# Substitutions in a nanobody against a DUF4404 family protein

The surface this nanobody covers is mostly helical, with a short loop, and mixes hydrophobic side chains with polar and charged ones. It belongs to a DUF4404 family protein from a Verrucomicrobiota bacterium. The structures and binding effects described here all come from a structure prediction model, and none has been measured.

Target sequence: MRLSFIRELRQTMIQETIKQIESRIENSESLPPERRNELLGLLAKLQSETRELAKTHNDQAQSIVGFTQIATHEATRSQRDARLVKLASQGLRQSVEEFEASHPKLAQIVNTISTTLSNSGI

Starting nanobody: QVQLVETGGGLVQAGGSLRLSCATSGFISNNYSAGWYRQAPGKERELVASIYRPGIRIYADSVKGRFTISRDNAKNTISLEMNSLKPDDTAVYYCNIDRFGPDDETNWGQGTQVTVSS

Predicted starting complex, target first:
């Protein structure tokens, strides 16, 4: 399998996942408009940071985006399960812990997303 | 439309093990979250475990270390390995698949009874 094909597939997977998260947020009836706009802005930054991380730490970049998708999905359900939102948000925060020193911007973006999703409906 | 059928429930003594299986009628992919929920009499349905990808699993605190969720996309199955069972684990267990998308596209099985005797 060619390295250039694998790298392109990895980048496309991150981009597609972020687009799915954005679509979920744009169509959510449970999010106030200012919260929606905040999350969409954070997701644009997350896409840029995770695409860069994927060049050297692809598995971790995929995990960060995956936990973001799970946390967003659970936080925007019409009938939320608060326990699942909390567990998913914890998984998301944990996914960036090893990068707090080396990628502080990424860690801050992820933690802000986690907090914003938790505040959208306790 | 995806159909889900749970199997593997039954009566087991405390400390015992069970393996639940959920057969799906459709292809499950990375665009789905899969999980197990349970509901005991007089209680609300609660999450037991959820899996998005092999490396991304979420467990309720009450089952961490005892239960393991897995999925086999080639066989379209979702499994829950339950060890060190306690009477408090007695419930109907439901398999669930959520499609990631703009809408809530949730699919549930009919449930399988797990009874843990002391």

Residues are numbered sequentially along each chain, without an antibody numbering scheme. Every substitution is in the binder, and each candidate is built from the best design so far and compared with it.

## D104T

What happens when threonine replaces D104 in CDR3? The candidate is predicted to bind much worse. The aspartate forms a salt bridge with target R24 and hydrogen bonds to target S78, including its backbone. Neutral threonine cannot keep that charge pairing, which may be why the model finds no reliable placement for the binder.

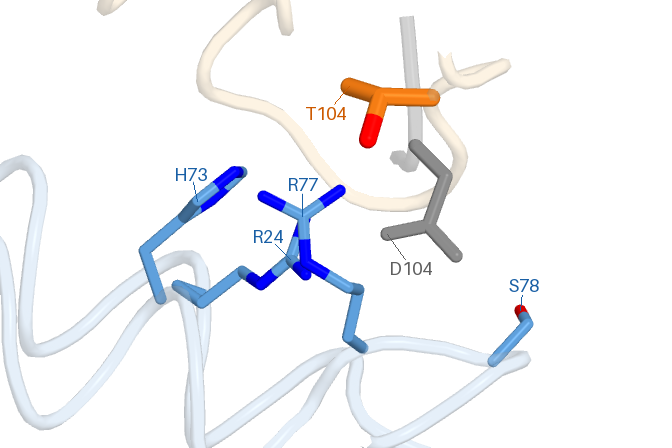
D104T near target R24, H73, R77 and S78, with the old side chain gray, the new one orange and target residues blue. Here and below, any dashes link polar atoms that lie close in one sampled model; the text counts only contacts that most of the models share.

## G101R

How does arginine fare at CDR3 position 101? It is predicted to weaken binding sharply. The glycine only grazes target R24, and with arginine the binding pose becomes uncertain. The loop may need glycine's small size or backbone freedom.

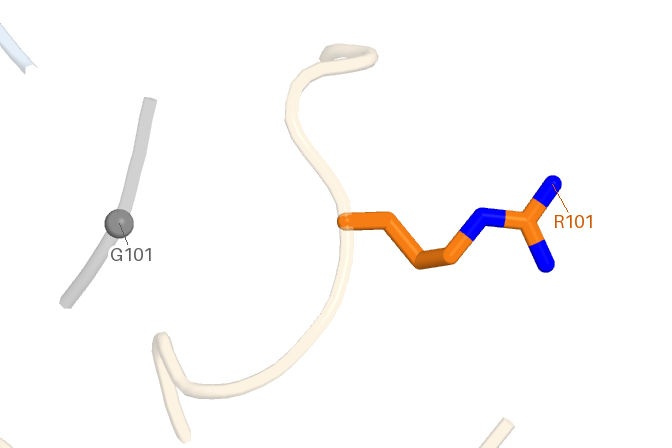
G101R laid onto the earlier pose, with no target residue close enough to draw.

## D104Q

What does glutamine do in place of D104? This candidate is predicted to bind worse. Glutamine can hydrogen-bond, but it is longer than aspartate and lacks the charge to pair with target R24. No dependable pose emerges, again suggesting that the starting design relies on this acid.

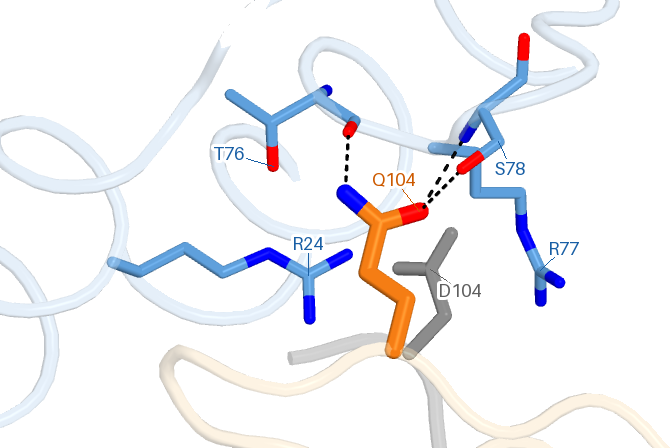
D104Q beside target R24, T76, R77 and S78.

## G101D

And aspartate at position 101? The substitution is predicted to be very harmful. An acid might seem a match for target R24, which the glycine brushes, yet the model cannot place this binder reliably. Since both charges fare badly, size or backbone shape is the likelier cause.

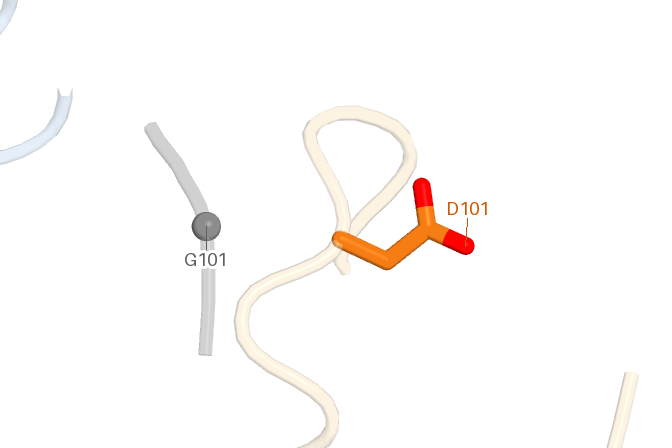
G101D laid onto the earlier pose, with no target residue near enough to show.

## Y52L

What follows from putting leucine in place of Y52 in CDR2? Binding is predicted to weaken greatly. The tyrosine lies against target G66, Q69 and I70 and hydrogen-bonds to Q69. Glycine leaves an open patch on a helix that a flat ring can cover, so losing the ring may explain why the pose is now in doubt.

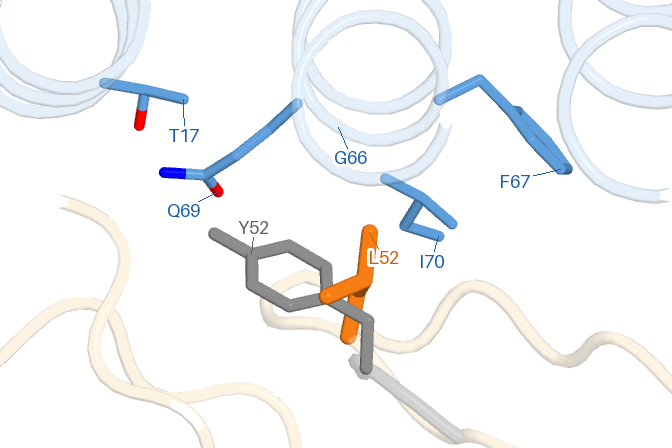
Y52L with target T17, G66, F67, Q69 and I70.

## Y52M

How does methionine compare with Y52? It too is predicted to bind much worse, and it yields no trustworthy pose. Methionine is flexible and hydrophobic, but offers neither tyrosine's broad face for target G66 and I70 nor its hydroxyl.

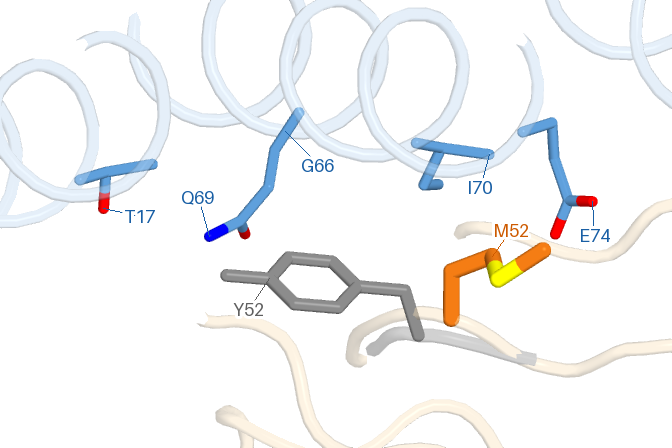
Y52M with target T17, G66, Q69, I70 and E74.

## R53K

What is the effect of exchanging R53 in CDR2 for lysine? The exchange is predicted to weaken binding. The arginine only skims target T17 and Q62, and lysine keeps its charge, yet the placement becomes unreliable. These faint contacts do not explain the loss. With nothing carried forward, the starting nanobody is still the best design so far.

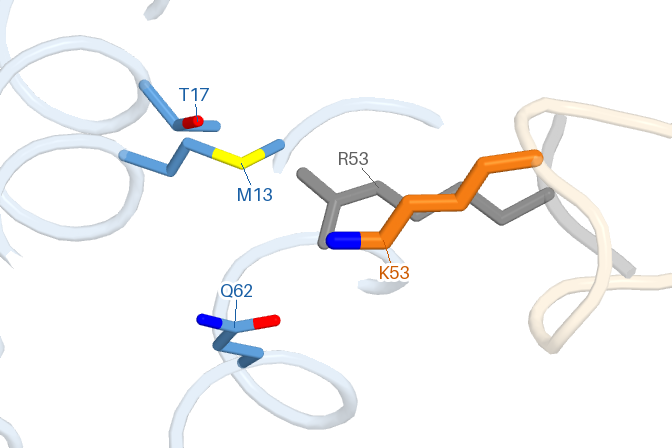
R53K near target M13, T17 and Q62.

## S33L

What does leucine do at CDR1 position 33? The candidate is predicted to bind much better. Serine has no stable contact with the target, whereas leucine reaches target I70, probably helping to bury that hydrophobic side chain.

The surrounding contacts adjust too. Binder I58 and F100 now meet I70 while binder I56 lets go of it, and binder D98 gains a hydrogen bond to target H73. S33L is carried forward.

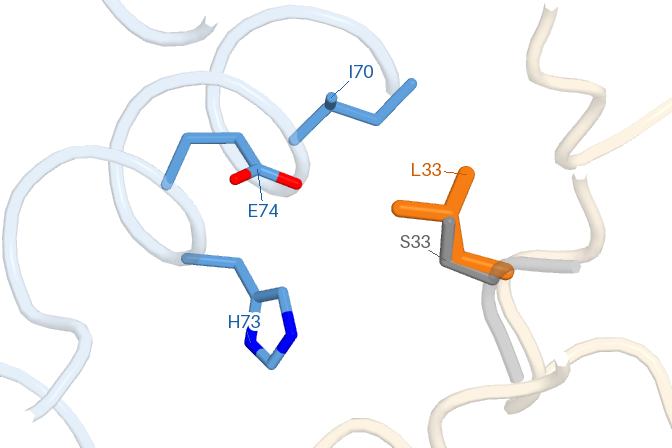
S33L beside target I70, H73 and E74.

## N31L

What about leucine for N31, also in CDR1? This is predicted to be very harmful. In the best design so far, the asparagine has only a slight contact with target Q20, and with leucine the model settles on no clear pose. A polar residue may suit this spot, though so light a contact says little about the cause.

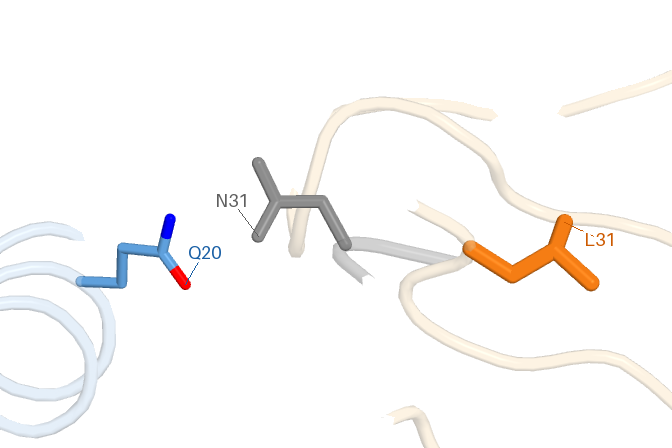
N31L laid onto the earlier pose, near target Q20.

## Y52T

How does threonine perform at position 52? It is predicted to weaken binding greatly, and the pose becomes uncertain. Threonine has a hydroxyl but is probably too short to cover target G66, Q69 and I70 as tyrosine does. Like leucine and methionine, it lacks the aromatic ring.

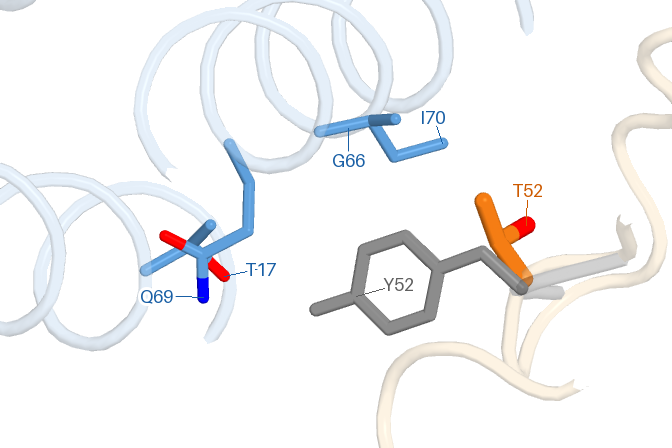
Y52T laid onto the earlier pose, with target T17, G66, Q69 and I70.

## P102S

What happens when serine replaces P102 in CDR3? The candidate is predicted to bind much worse. Proline makes only glancing contact with target R24, and the serine version has no reliable pose. Freeing the backbone from proline's constraint may unsettle the loop in this particular design. The substitution is not kept.

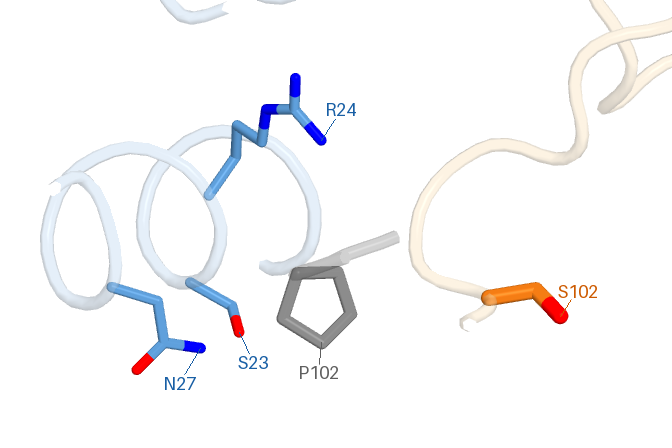
P102S laid onto the earlier pose, near target S23, R24 and N27.

## E105R

What does reversing the charge at CDR3 position 105 do? It is predicted to strengthen binding. The glutamate has no lasting target contact, while arginine forms a salt bridge with target E74 and rests against target R77. The new pairing seems to outweigh having two positive charges close together. Framework residue E46 of the binder also picks up a salt bridge with target R83. E105R joins S33L in the best design so far.

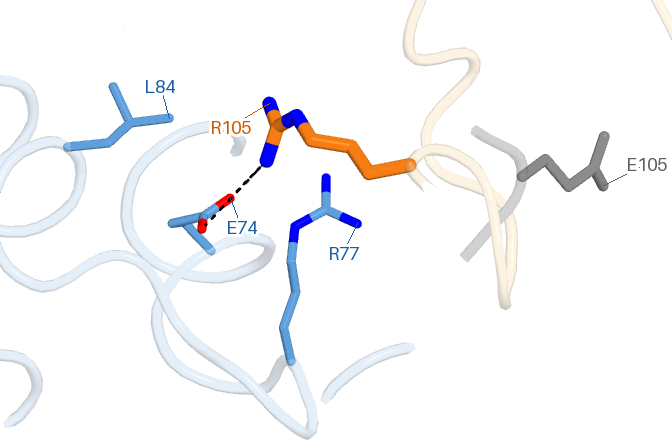
E105R with target E74, R77 and L84, the old binder laid onto the new pose.

## L33G

How does the design respond to glycine at position 33? It is predicted to bind much worse. Leucine's contact with target I70 disappears, and glycine makes no stable contact of its own. Together with the serine result, this suggests that the position needs enough hydrophobic bulk to reach I70.

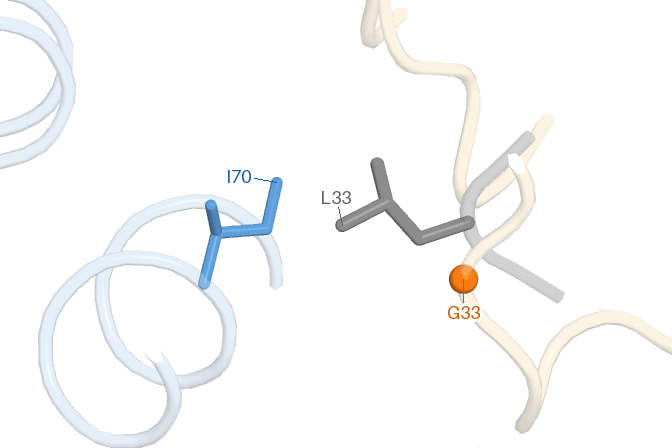
L33G beside target I70.

## F100Y

What comes of changing F100 in CDR3 to tyrosine? The substitution is predicted to be very harmful. Phenylalanine sits against target Q69, I70 and H73, and adding just a hydroxyl leaves the model unsure of the pose. The site may lack room for that group, or bury it without a hydrogen-bonding partner.

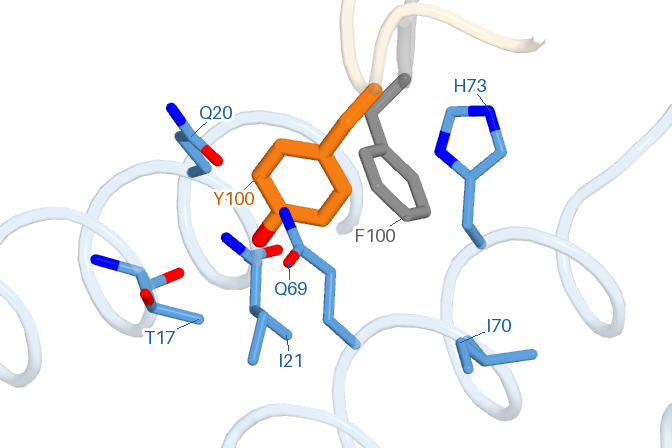
F100Y laid onto the earlier pose, among target T17, Q20, I21, Q69, I70 and H73.

## D98R

What does arginine do in place of D98 in CDR3? Binding is predicted to weaken sharply. The aspartate's salt bridge with target R77 is lost, and arginine finds no consistent partner. The binder shifts, and its R105 loses contact with both target E74 and R77. Repulsion from R77 is a plausible cause, so D98 stays.

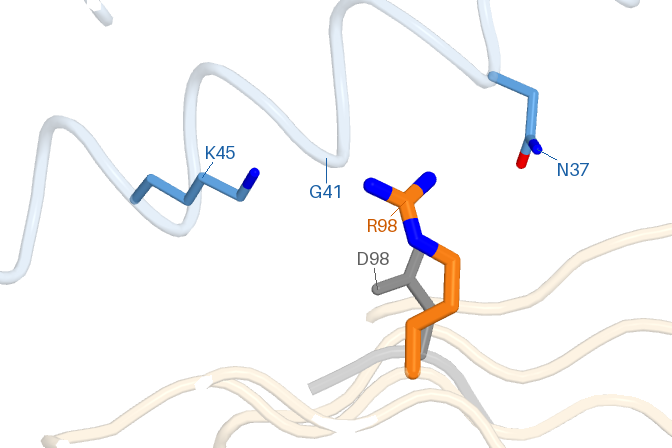
D98R near target N37, G41 and K45, the old binder laid onto the new pose.

## P102S with R105 present

How does P102S fare now that the design also carries E105R? This time it is predicted to be helpful. Proline grazes target R24, and serine has similarly light contacts with R24, H73 and R77. The larger change is next door, where binder D103 gains a salt bridge with target R24 and hydrogen bonds to target S78, including its backbone.

E105R is the only difference from the earlier P102S candidate. Perhaps R105 steadies the loop enough for the extra flexibility to become useful. P102S is carried forward.

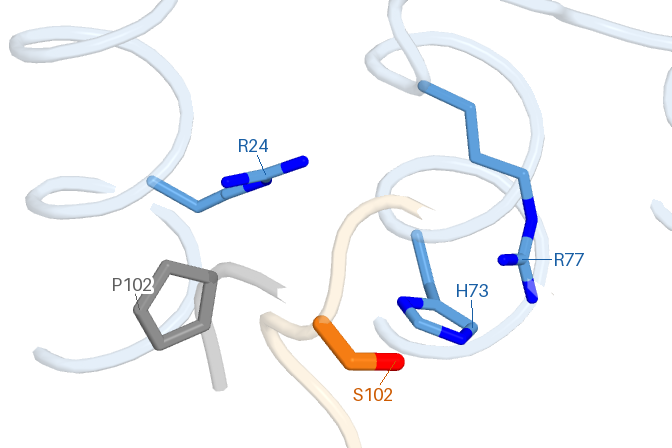
P102S beside target R24, H73 and R77.

## D104S

What is the effect of serine at position 104? It is predicted to be harmless, with binding about the same. Aspartate and serine alike only brush target R77. Binder D103 now makes the contacts with target R24 and S78 that D104 made at the start, which probably explains why this acid can be spared here but not earlier. With no clear gain, D104 stays.

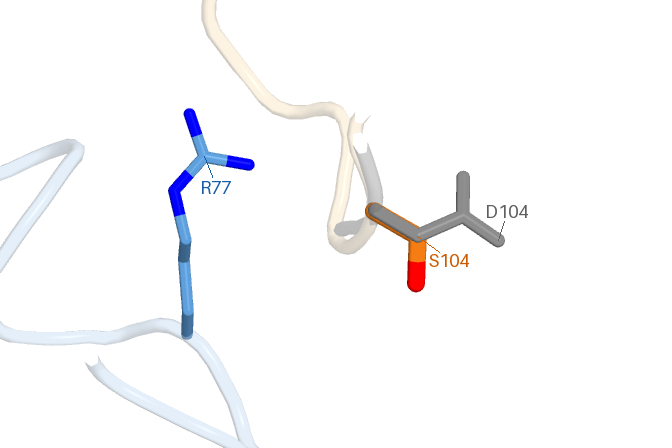
D104S near target R77.

## N30R

What does arginine do at CDR1 position 30? Binding is predicted to stay essentially unchanged. Neither asparagine nor arginine keeps a contact with the target, so the added charge appears to have nothing to act on. N30 is retained.

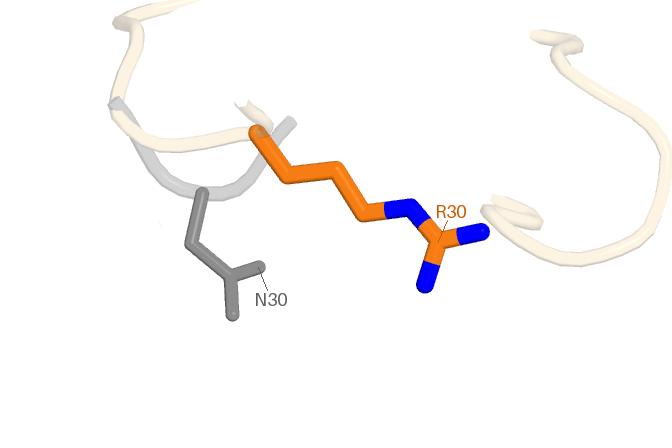
N30R, with no target residue close enough to draw.

## What the predictions favor

The best design overall carries S33L, P102S and E105R. It is predicted to bind much better than the starting nanobody, and its interface is modelled with confidence.

Final nanobody: QVQLVETGGGLVQAGGSLRLSCATSGFISNNYLAGWYRQAPGKERELVASIYRPGIRIYADSVKGRFTISRDNAKNTISLEMNSLKPDDTAVYYCNIDRFGSDDRTNWGQGTQVTVSS

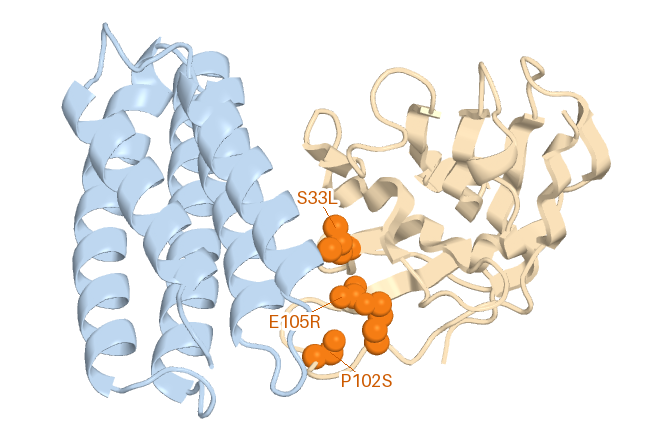
The final complex, with the target pale blue, the binder pale orange and the side chains that differ from the start as orange spheres.

The predictions favor hydrophobic cover around target I70: leucine at binder position 33, tyrosine at 52 and phenylalanine at 100. Y52 also covers target G66 and hydrogen-bonds to Q69. Binder I56, I58 and L47 extend the contact across target F67, L84, L87 and A88, although no candidate varies them.

On the charged part of the surface, the predictions favor an acid at binder 98 for target R77 and arginine at 105 for target E74. They also favor an aspartate facing target R24 and S78, supplied by position 104 at the start and 103 at the end. Glycine suits position 101, where its backbone hydrogen-bonds to target R24 and H73 in the final design. Serine at 102 is favored only with R105 present.

The changes to avoid, by these predictions, are a tiny residue at 33, a non-aromatic one at 52, tyrosine at 100, arginine at 98, a charged side chain at 101, and removal of the aspartate that pairs with target R24. N31 and R53 are also best kept, despite their light contacts with the target.